# Shaping an antibody against YfhG

Our target is YfhG, a lipoprotein from Kushneria, and the sequence we use may be just one domain of it. The site combines helical surface with neighbouring loops, and our binder is an antibody Fv with a heavy and a light chain.

Here is the target: MRYRFLPWLCAALLLLGGCQANQTQQTTGIQCYTHGIPTLVDNGCMLPTWVAFGLKSQTADDGWRDQVLQYMDGDTLREKLVRATALAWGDAEHWEEASRLFENNIDQAPVGIRPLLEQWQGGLAQRRHMQDSSQRQGEDTAELKAHIKRLRQENDRLSAKLDALTAIEESMNQRRSSP

And here is the starting antibody: VH: EVQLVESGGGLIQPGGSLRLSCAASGLTISSVAMSWVRQAPGKGLEWVSVIVISGKTSYADSVKGRFTISRDNSKNTLYLQMNSLRAEDTAVYYCARVSLSNESWGQGTLVTVSS VL: DIQMTQSPSSLSASVGDRVTITCQASQDGLNLLNWYQQKPGKAPKLLIYDITSLKTGVPSRFSGSGSGTDFTFTISSLQPEDIATYYCQQFDLWNVTFGQGTRLEIK

Predicted structure:
């Protein structure tokens, strides 16, 4: 087993209290377990665990995200808010779903994390707006390029017609000037 | 109501191959993560494999390289292809949806690997 | 891989007794823990999910508690129909891990 570090740390800290997992000691207060999927149990660890989860969601790969979504696929408030968070930092195609999950469920969340979730909802909305603006700008640019191409083609066509008429006019004038 | 019905179990010699099927009704197999879980006679539950909605798969170390999980969404059916079978693969095999608050289990199909 | 160590492996108790089963994870992982009941010849049945939440239709005599690596399943007043094997289950990133089970019998 790979827990030798935890037991000696907990033993060294036993004089001041402990975490639920060890029931032994904390030197500085409540020791929060931040490596998992957070819960909505409204205690001093709720906010730190949600912050840690949000940070992990921002840096994690698709494998981690798929696993979280697989496990949290039900309709409880916890599952919906966890999915919202995991999707918010994933592929842009899922941002609308993440936004809906936040919009429908944040007001039911415990007060201690509601401002955090609202910040994440706001950040997601900003990312969606920026993506929409970039897409429209790209579409406008493509349309302008197509228009420029059409104008160049017409300009070339008109230039060719002008050259042809000029040549005809010169040929006709040479005939009239010839005796 | 969700129903998961396993089939394809039986007696097979070591080194043989077998394909298990799990027909689902009341549940769209492509919309959830699906797992195989096995239980050797008189022993505990052992997770075997999962296929997630995207189609990505994962396997327990004991079966990696020998077993393949797959699904046919048009038939709403989950499969487990088992190759190079060993005596220790003898178990009842369950088709299951296993997640936080949702569960659906079949009744299991027995695979016996014996010479 | 996270291993789940369940104790005791078997337990004999009288109707009306308080029964306690513990489950310990070998290391930090996803903090999701469920408890299952399995009767002979039947598929496992989820009783408690998310450490403390009772599945619909599960009697209130069943409860769960714990966090981190240490978890407890309790039957407050044992009934004859509770004869079964009980499993804890924890998710990790790529695996579902079950405890080895606790066989519960009525004296």
């Amino acid at each position: 087993m790979r827990y030798r570090f935890l037991p000696w740390l907990c033993a060294a800290l036993l004089l001041l209290g402990g975490c639920q997992a060890n029931q032994t000691q904390q030197t500085t207060g409540i020791q929060c377990y931040t490596h998992g999927i957070p819960t909505l149990v409204d205690n001093g660890c709720m906010l730190p665990t949600w912050v840690a989860f949000g940070l992990k969601s921002q840096t994690a790969d698709d494998g981690w995200r798929d696993q979280v979504l697989q496990y949290m696929d039900g309709d409880t408030l916890r599952e919906k808010l966890v999915r919202a968070t995991a999707l918010a930092w994933g592929d842009a195609e899922h941002w609308e779903e993440a936004s809906r999950l936040f919009e429908n469920n944040i007001d039911q969340a415990p007060v201690g994390i509601r401002p955090l979730l609202e910040q994440w909802q706001g950040g997601l909305a900003q990312r969606r707006h920026m993506q929409d603006s970039s897409q429209r700008q790209g579409e406008d640019t493509a349309e302008l390029k197509a228009h420029i191409k059409r104008l160049r083609q017409e300009n070339d066509r008109l230039s060719a017609k002008l050259d042809a008429l000029t040549a005809i006019e010169e040929s006709m004038n040479q005939r009239r000037s010839s005796p | 109501e969700v129903q998961l019905v396993e089939s394809g179990g039986g007696l097979i010699q070591p080194g043989g191959s077998l394909r298990l099927s799990c027909a689902a009704s009341g549940l769209t197999i492509s919309s959830v993560a699906m797992s195989w879980v096995r239980q050797a006679p008189g022993k505990g539950l052992e997770w075997v494999s999962v296929i997630v909605i995207s189609g990505k798969t994962s396997y327990a170390d004991s079966v990696k390289g020998r077993f393949t999980i797959s699904r046919d969404n048009s038939k709403n059916t989950l499969y487990l292809q088992m190759n190079s079978l060993r005596a220790e693969d003898t178990a009842v095999y369950y088709c299951a949806r296993v997640s936080l608050s949702n569960e659906s289990w079949g009744q299991g199909t027995l695979v016996t690997v014996s010479s | 891989d996270i291993q789940m160590t369940q104790s005791p492996s078997s337990l004999s108790a009288s109707v009306g007794d308080r029964v306690t089963i513990t489950c310990q994870a070998s290391q930090d992982g996803l903090n999701l823990l469920n408890w299952y009941q399995q009767k002979p010849g039947k598929a496992p049945k989820l009783l408690i999910y998310d450490i403390t939440s009772l599945k619909t239709g599960v009697p209130s005599r069943f409860s769960g508690s714990g966090s981190g690596t240490d978890f407890t399943f309790t039957i407050s007043s044992l009934q004859p129909e509770d004869i079964a094997t009980y499993y804890c289950q924890q998710f990790d990133l790529w695996n579902v891990t079950f405890g080895q089970g606790t066989r519960l019998e009525i004296k």

Numbering runs sequentially along each chain, without a standard antibody scheme. I call antibody residues heavy or light; the others belong to the target. Every structure and binding effect here is computed, and none is measured.

At the start, both chains gather around target Y71, with salt bridges from heavy R97 to target D73 and from light D50 to target R78. Each candidate is built from the best design so far, the reference, and compared with it.

## Around target Q70 and Y71

We begin with heavy V32T in CDR-H1 and light F91G in CDR-L3, and this candidate scores above the start. The valine has no steady contact, whereas threonine, similar in size but carrying a hydroxyl, packs against target Q70 and hydrogen bonds to it. Light F91 rests on target Y71, which glycine hardly reaches. Elsewhere, heavy L100 gains packing on Y71 and heavy I53 on target Q67, while light L93 leaves target W64. We cannot divide the credit here, and both swaps enter the reference.

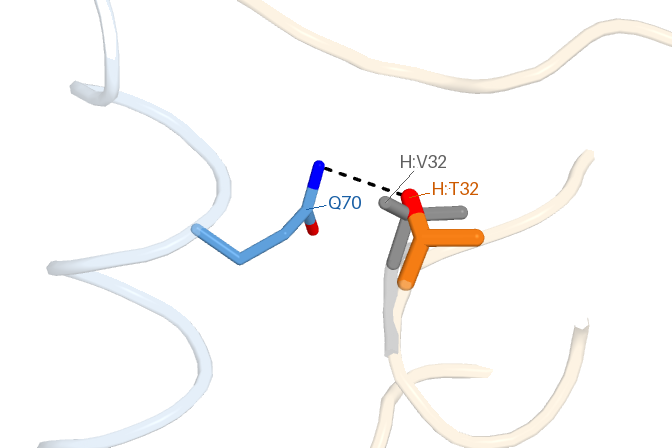
Heavy V32T beside target Q70, with the old binder laid onto the new pose, the old side chain gray, the new one orange and the target blue. Throughout, dashed lines are the polar contacts of just the one model drawn; the discussion ignores those that don't recur across predictions.

Next comes light L32A in CDR-L1, which also scores above the reference. Leucine only grazes target Y71 and R78, and alanine only grazes T39. The gains lie nearby: light N31 makes a backbone hydrogen bond to target T39, and light D92 bonds to the backbone of target I37. Perhaps trimming the side chain lets these loops settle closer. We keep the alanine.

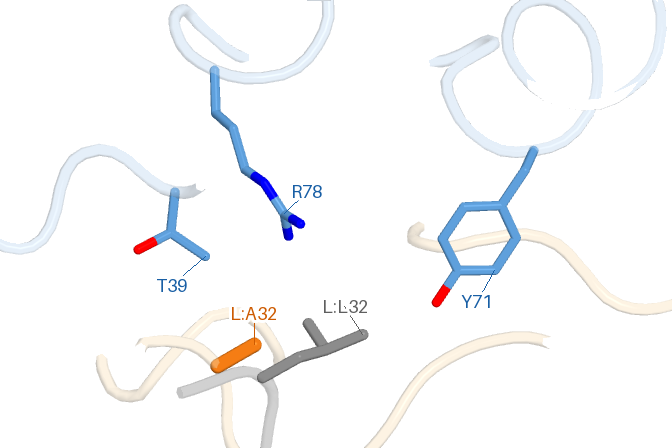
Light L32A with target T39, Y71 and R78.

## Around target R78 and E79

Now take heavy V98L in CDR-H3 with light D50L in CDR-L2. The pair scores far below the reference. Light D50 loses its salt bridge to target R78, although leucine packs against R78 and T39. Heavy V98 gives up a backbone hydrogen bond to target Q70 and most of its contact with Y71, and heavy I53 comes away from target Q67. New packing on target G63 and Y33 apparently cannot replace the polar bonds. Either swap could be responsible, and we keep neither.

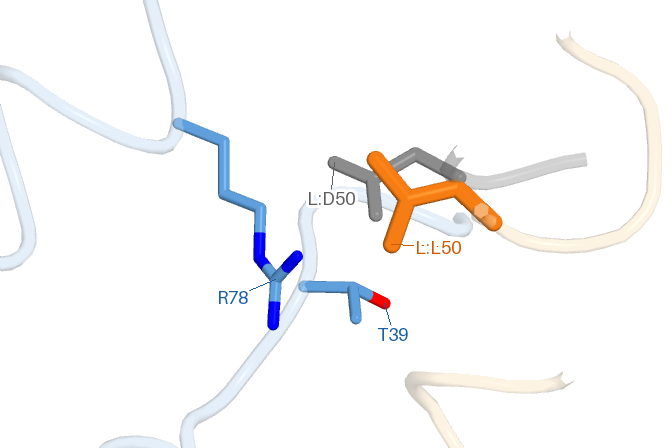
Light D50L with target T39 and R78.

Heavy L100I, in CDR-H3, scores level with the reference. Isomeric side chains change shape without changing size, and isoleucine retains the backbone bond with target Y71 and the packing on Y71, M72 and E79. It drops the contact with R78, which seems dispensable for this residue. Leucine stays.

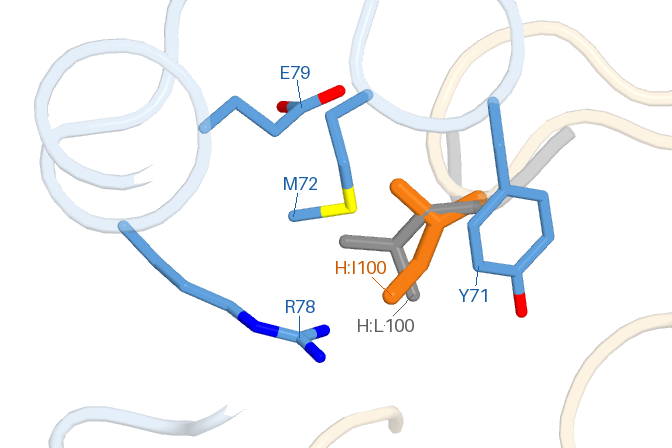
Heavy L100I among target Y71, M72, R78 and E79.

With heavy V52Y in CDR-H2 and heavy S101M in CDR-H3, the candidate scores above the reference. Tyrosine lies against target Q67, as valine does. Methionine trades the serine's hydrogen bond to target E79 for packing on T76 and E79, so a long, neutral side chain may suit this patch. The light chain also gains packing on target Y33, V41 and I37, while losing its backbone bond to T39. Both swaps go forward, their separate contributions unknown.

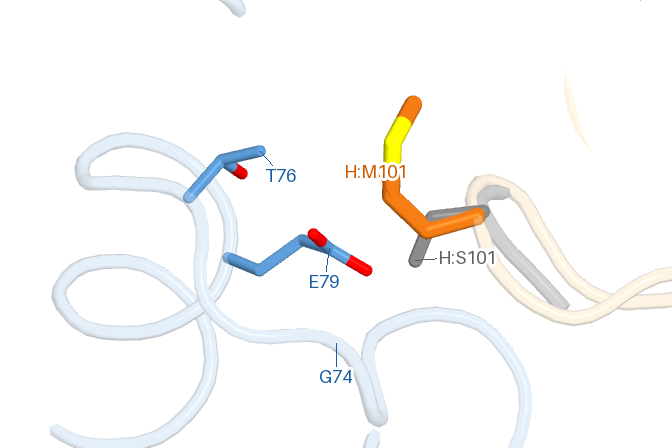
Heavy S101M with target G74, T76 and E79.

## The central contacts and the Y33 loop

Heavy S99W in CDR-H3, together with light L93M in CDR-L3, scores far below the reference. Beforehand, the serine hydrogen bonds to target D73, and the leucine sits against Q67 and Y71. Afterwards, the antibody cannot be placed reliably, so we have no new contacts to read. Tryptophan may be too bulky for the serine's place, but that is a guess. We discard both swaps.

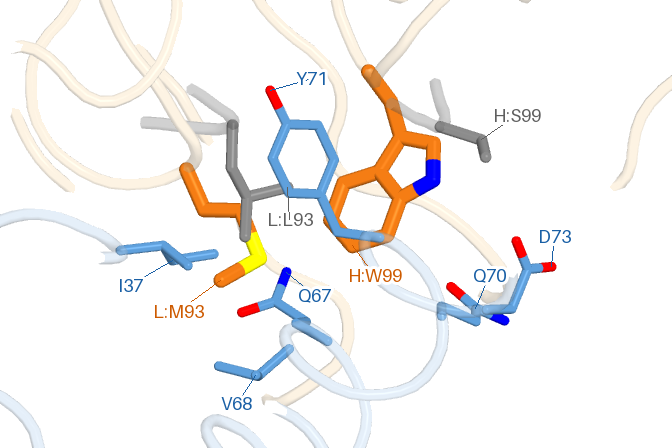
Light L93M and heavy S99W with target residues including Q67, Y71 and D73.

What about light N95Y in CDR-L3? It scores about the same as the reference. Asparagine hydrogen bonds to target Y33, while tyrosine merely brushes it. That bond appears to matter little, and with nothing gained we retain asparagine.

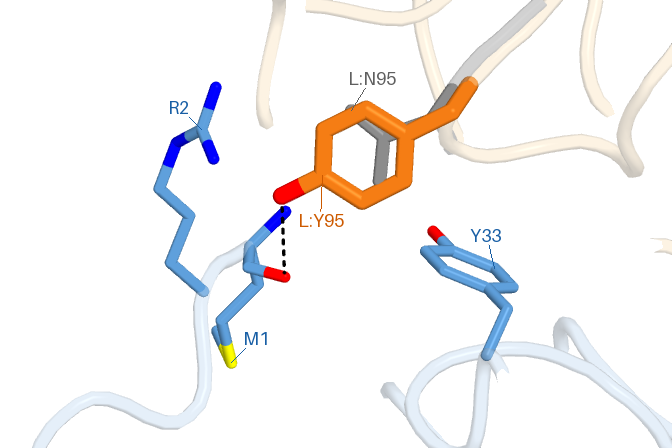
Light N95Y with target Y33, M1 and R2.

Combining light G29S in CDR-L1 with light D50W in CDR-L2 gives a candidate that scores far below the reference. No trustworthy pose emerges. In the reference, the glycine bonds backbone to backbone with target Y33, and the aspartate packs on T39 and pairs with R78. Both candidates that remove this negative charge fall sharply, which points to the salt bridge, though each carries a second swap. The reference stands.

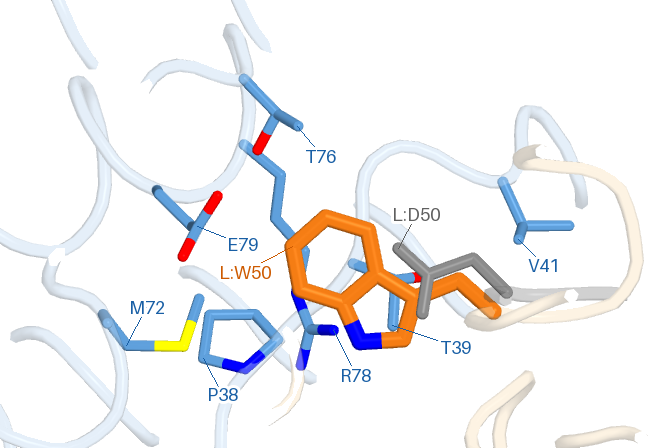
Light D50W, with the variant laid onto the earlier design's pose, near target T39, T76 and R78.

Heavy L100A in CDR-H3 plus light G91N in CDR-L3 scores on a par with the reference. Alanine preserves the backbone bond with target Y71 and the packing on Y71 and M72, but no longer reaches R78 or E79. Asparagine adds a hydrogen bond to Y71, and light Q27 and D92 pick up target Y33. Gains may offset losses, or both may be small. Neither swap is adopted.

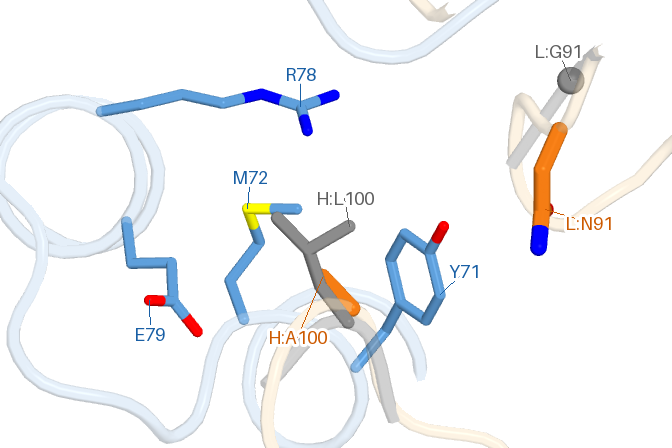
Heavy L100A and light G91N with target Y71, M72, R78 and E79.

Two CDR-L1 swaps, light G29R and light N31E, leave the score essentially unchanged. Arginine packs on target Y33 in place of the glycine's backbone bond. Glutamate finds no steady partner, where asparagine touches target T39 and V41 and bonds to N43. Light L30 and N95 also lose contacts with Y33. The contacts do not explain why this costs so little, and we stay with the reference.

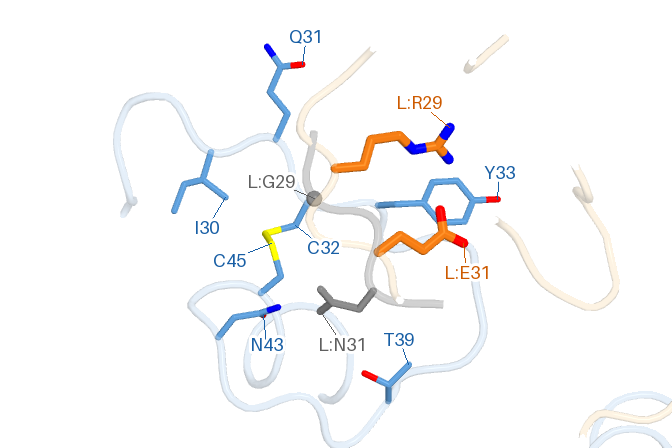
Light G29R and N31E with target residues including Y33, T39 and N43.

## From the Q67 helix to the D73 loop and beyond

The candidate with heavy I53L in CDR-H2 and light I51V in CDR-L2 scores alongside the reference. Leucine keeps the backbone bond to target Q67 and the packing on Q67 and Q70, adding D66. Valine, like isoleucine, rests on target V41. These conservative swaps seem to do the same jobs, and neither goes forward.

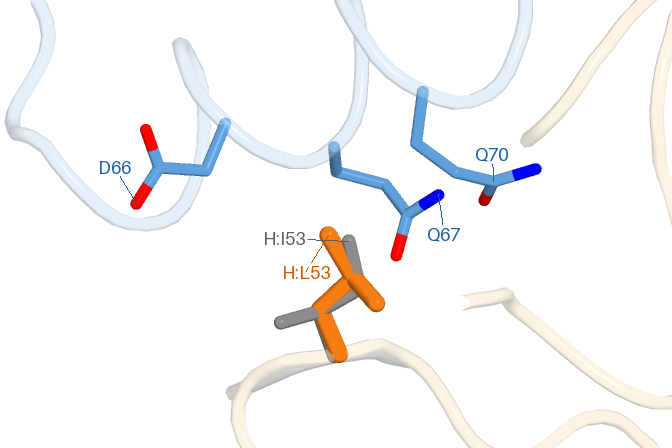
Heavy I53L with target D66, Q67 and Q70.

Put heavy Y52H in CDR-H2 together with heavy R97Y in CDR-H3, and the result scores far below the reference. Histidine still packs against target Q67. The new tyrosine packs on Q70 and hydrogen bonds to D73, but it cannot supply arginine's salt bridge. Heavy V98 also loses its hold on target Q70 and Y71, although other residues gain contacts with Y71. The missing positive charge is a plausible cause, without being isolated. We drop both swaps.

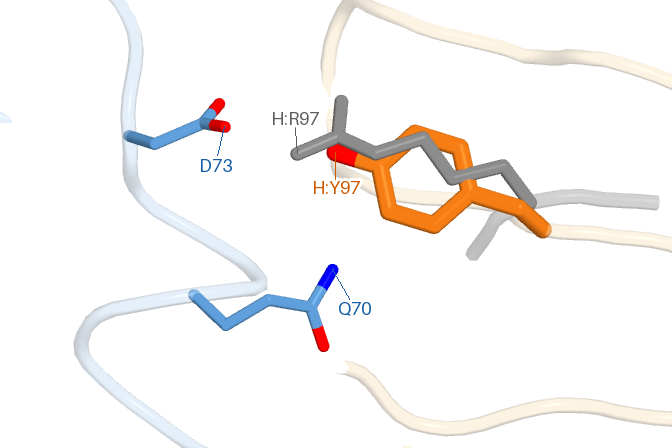
Heavy R97Y with target Q70 and D73.

In CDR-L3, light L93I with light W94N scores about even with the reference. Isoleucine takes over leucine's packing on target Q67 and Y71. Tryptophan covers target I37, W64 and V68, whereas asparagine makes no lasting contact, and light N95 loses its bond to target Y33. You might expect a penalty for uncovering that hydrophobic patch, and the contacts leave its absence unexplained. The reference is unchanged.

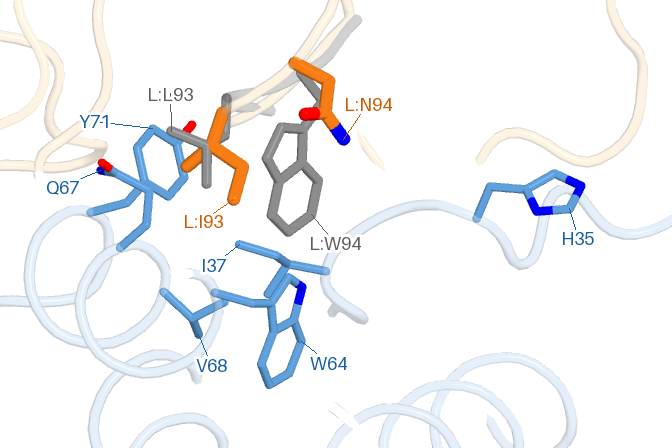
Light L93I and W94N with target I37, W64, Q67, V68 and Y71.

Heavy T32V restores the starting residue in CDR-H1 and scores much the same as the reference. The hydrogen bond to target Q70 disappears, and valine scarcely meets that residue. This suggests that light F91G drives the earlier joint gain, although the surrounding design has changed since then. Threonine remains.

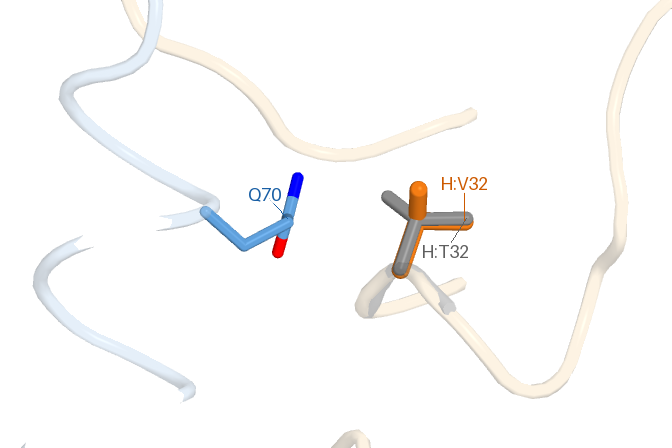
Heavy T32V beside target Q70.

Heavy M101E, in CDR-H3, scores below the reference. Methionine packs against target T76 and E79; glutamate packs against G74 and E79, bringing two negative charges close together. Repulsion from E79 is the likely reason, a problem neither serine nor methionine has. We keep methionine.

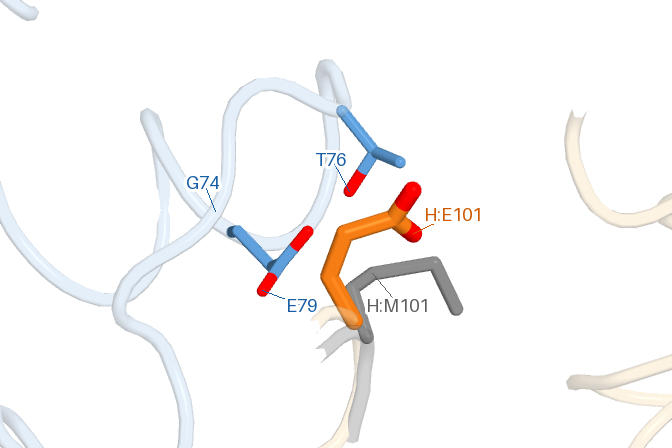
Heavy M101E with target G74, T76 and E79.

## The whole interface

The best design overall carries heavy V32T, V52Y and S101M with light L32A and F91G. It scores far above the start, and its predicted interface is confident.

Here is its sequence: VH: EVQLVESGGGLIQPGGSLRLSCAASGLTISSTAMSWVRQAPGKGLEWVSVIYISGKTSYADSVKGRFTISRDNSKNTLYLQMNSLRAEDTAVYYCARVSLMNESWGQGTLVTVSS VL: DIQMTQSPSSLSASVGDRVTITCQASQDGLNALNWYQQKPGKAPKLLIYDITSLKTGVPSRFSGSGSGTDFTFTISSLQPEDIATYYCQQGDLWNVTFGQGTRLEIK

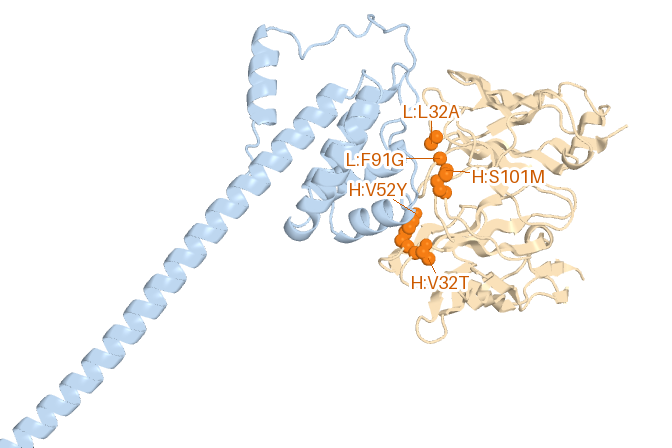
The final complex, with the target pale blue, the binder pale orange and the side chains that differ from the start as orange spheres.

So what does this target want? The predictions favor complementary charges: arginine at heavy 97 for target D73, and aspartate at light 50 for target R78. They favor a CDR-H3 whose backbone bonds to target Q70 and Y71, with valine at heavy 98, a small polar residue at heavy 99 and an aliphatic one at heavy 100. Much of this rests on paired swaps, so it remains an inference.

They also favor a small side chain at light 32, probably no bulky ring at light 91, and tyrosine at heavy 52 together with methionine at heavy 101. The outer contacts at light 31, 94 and 95 look more forgiving, as does heavy 32. For predicted binding, avoid removing either of those salt bridges, crowding the centre of CDR-H3, or placing an acid beside target E79.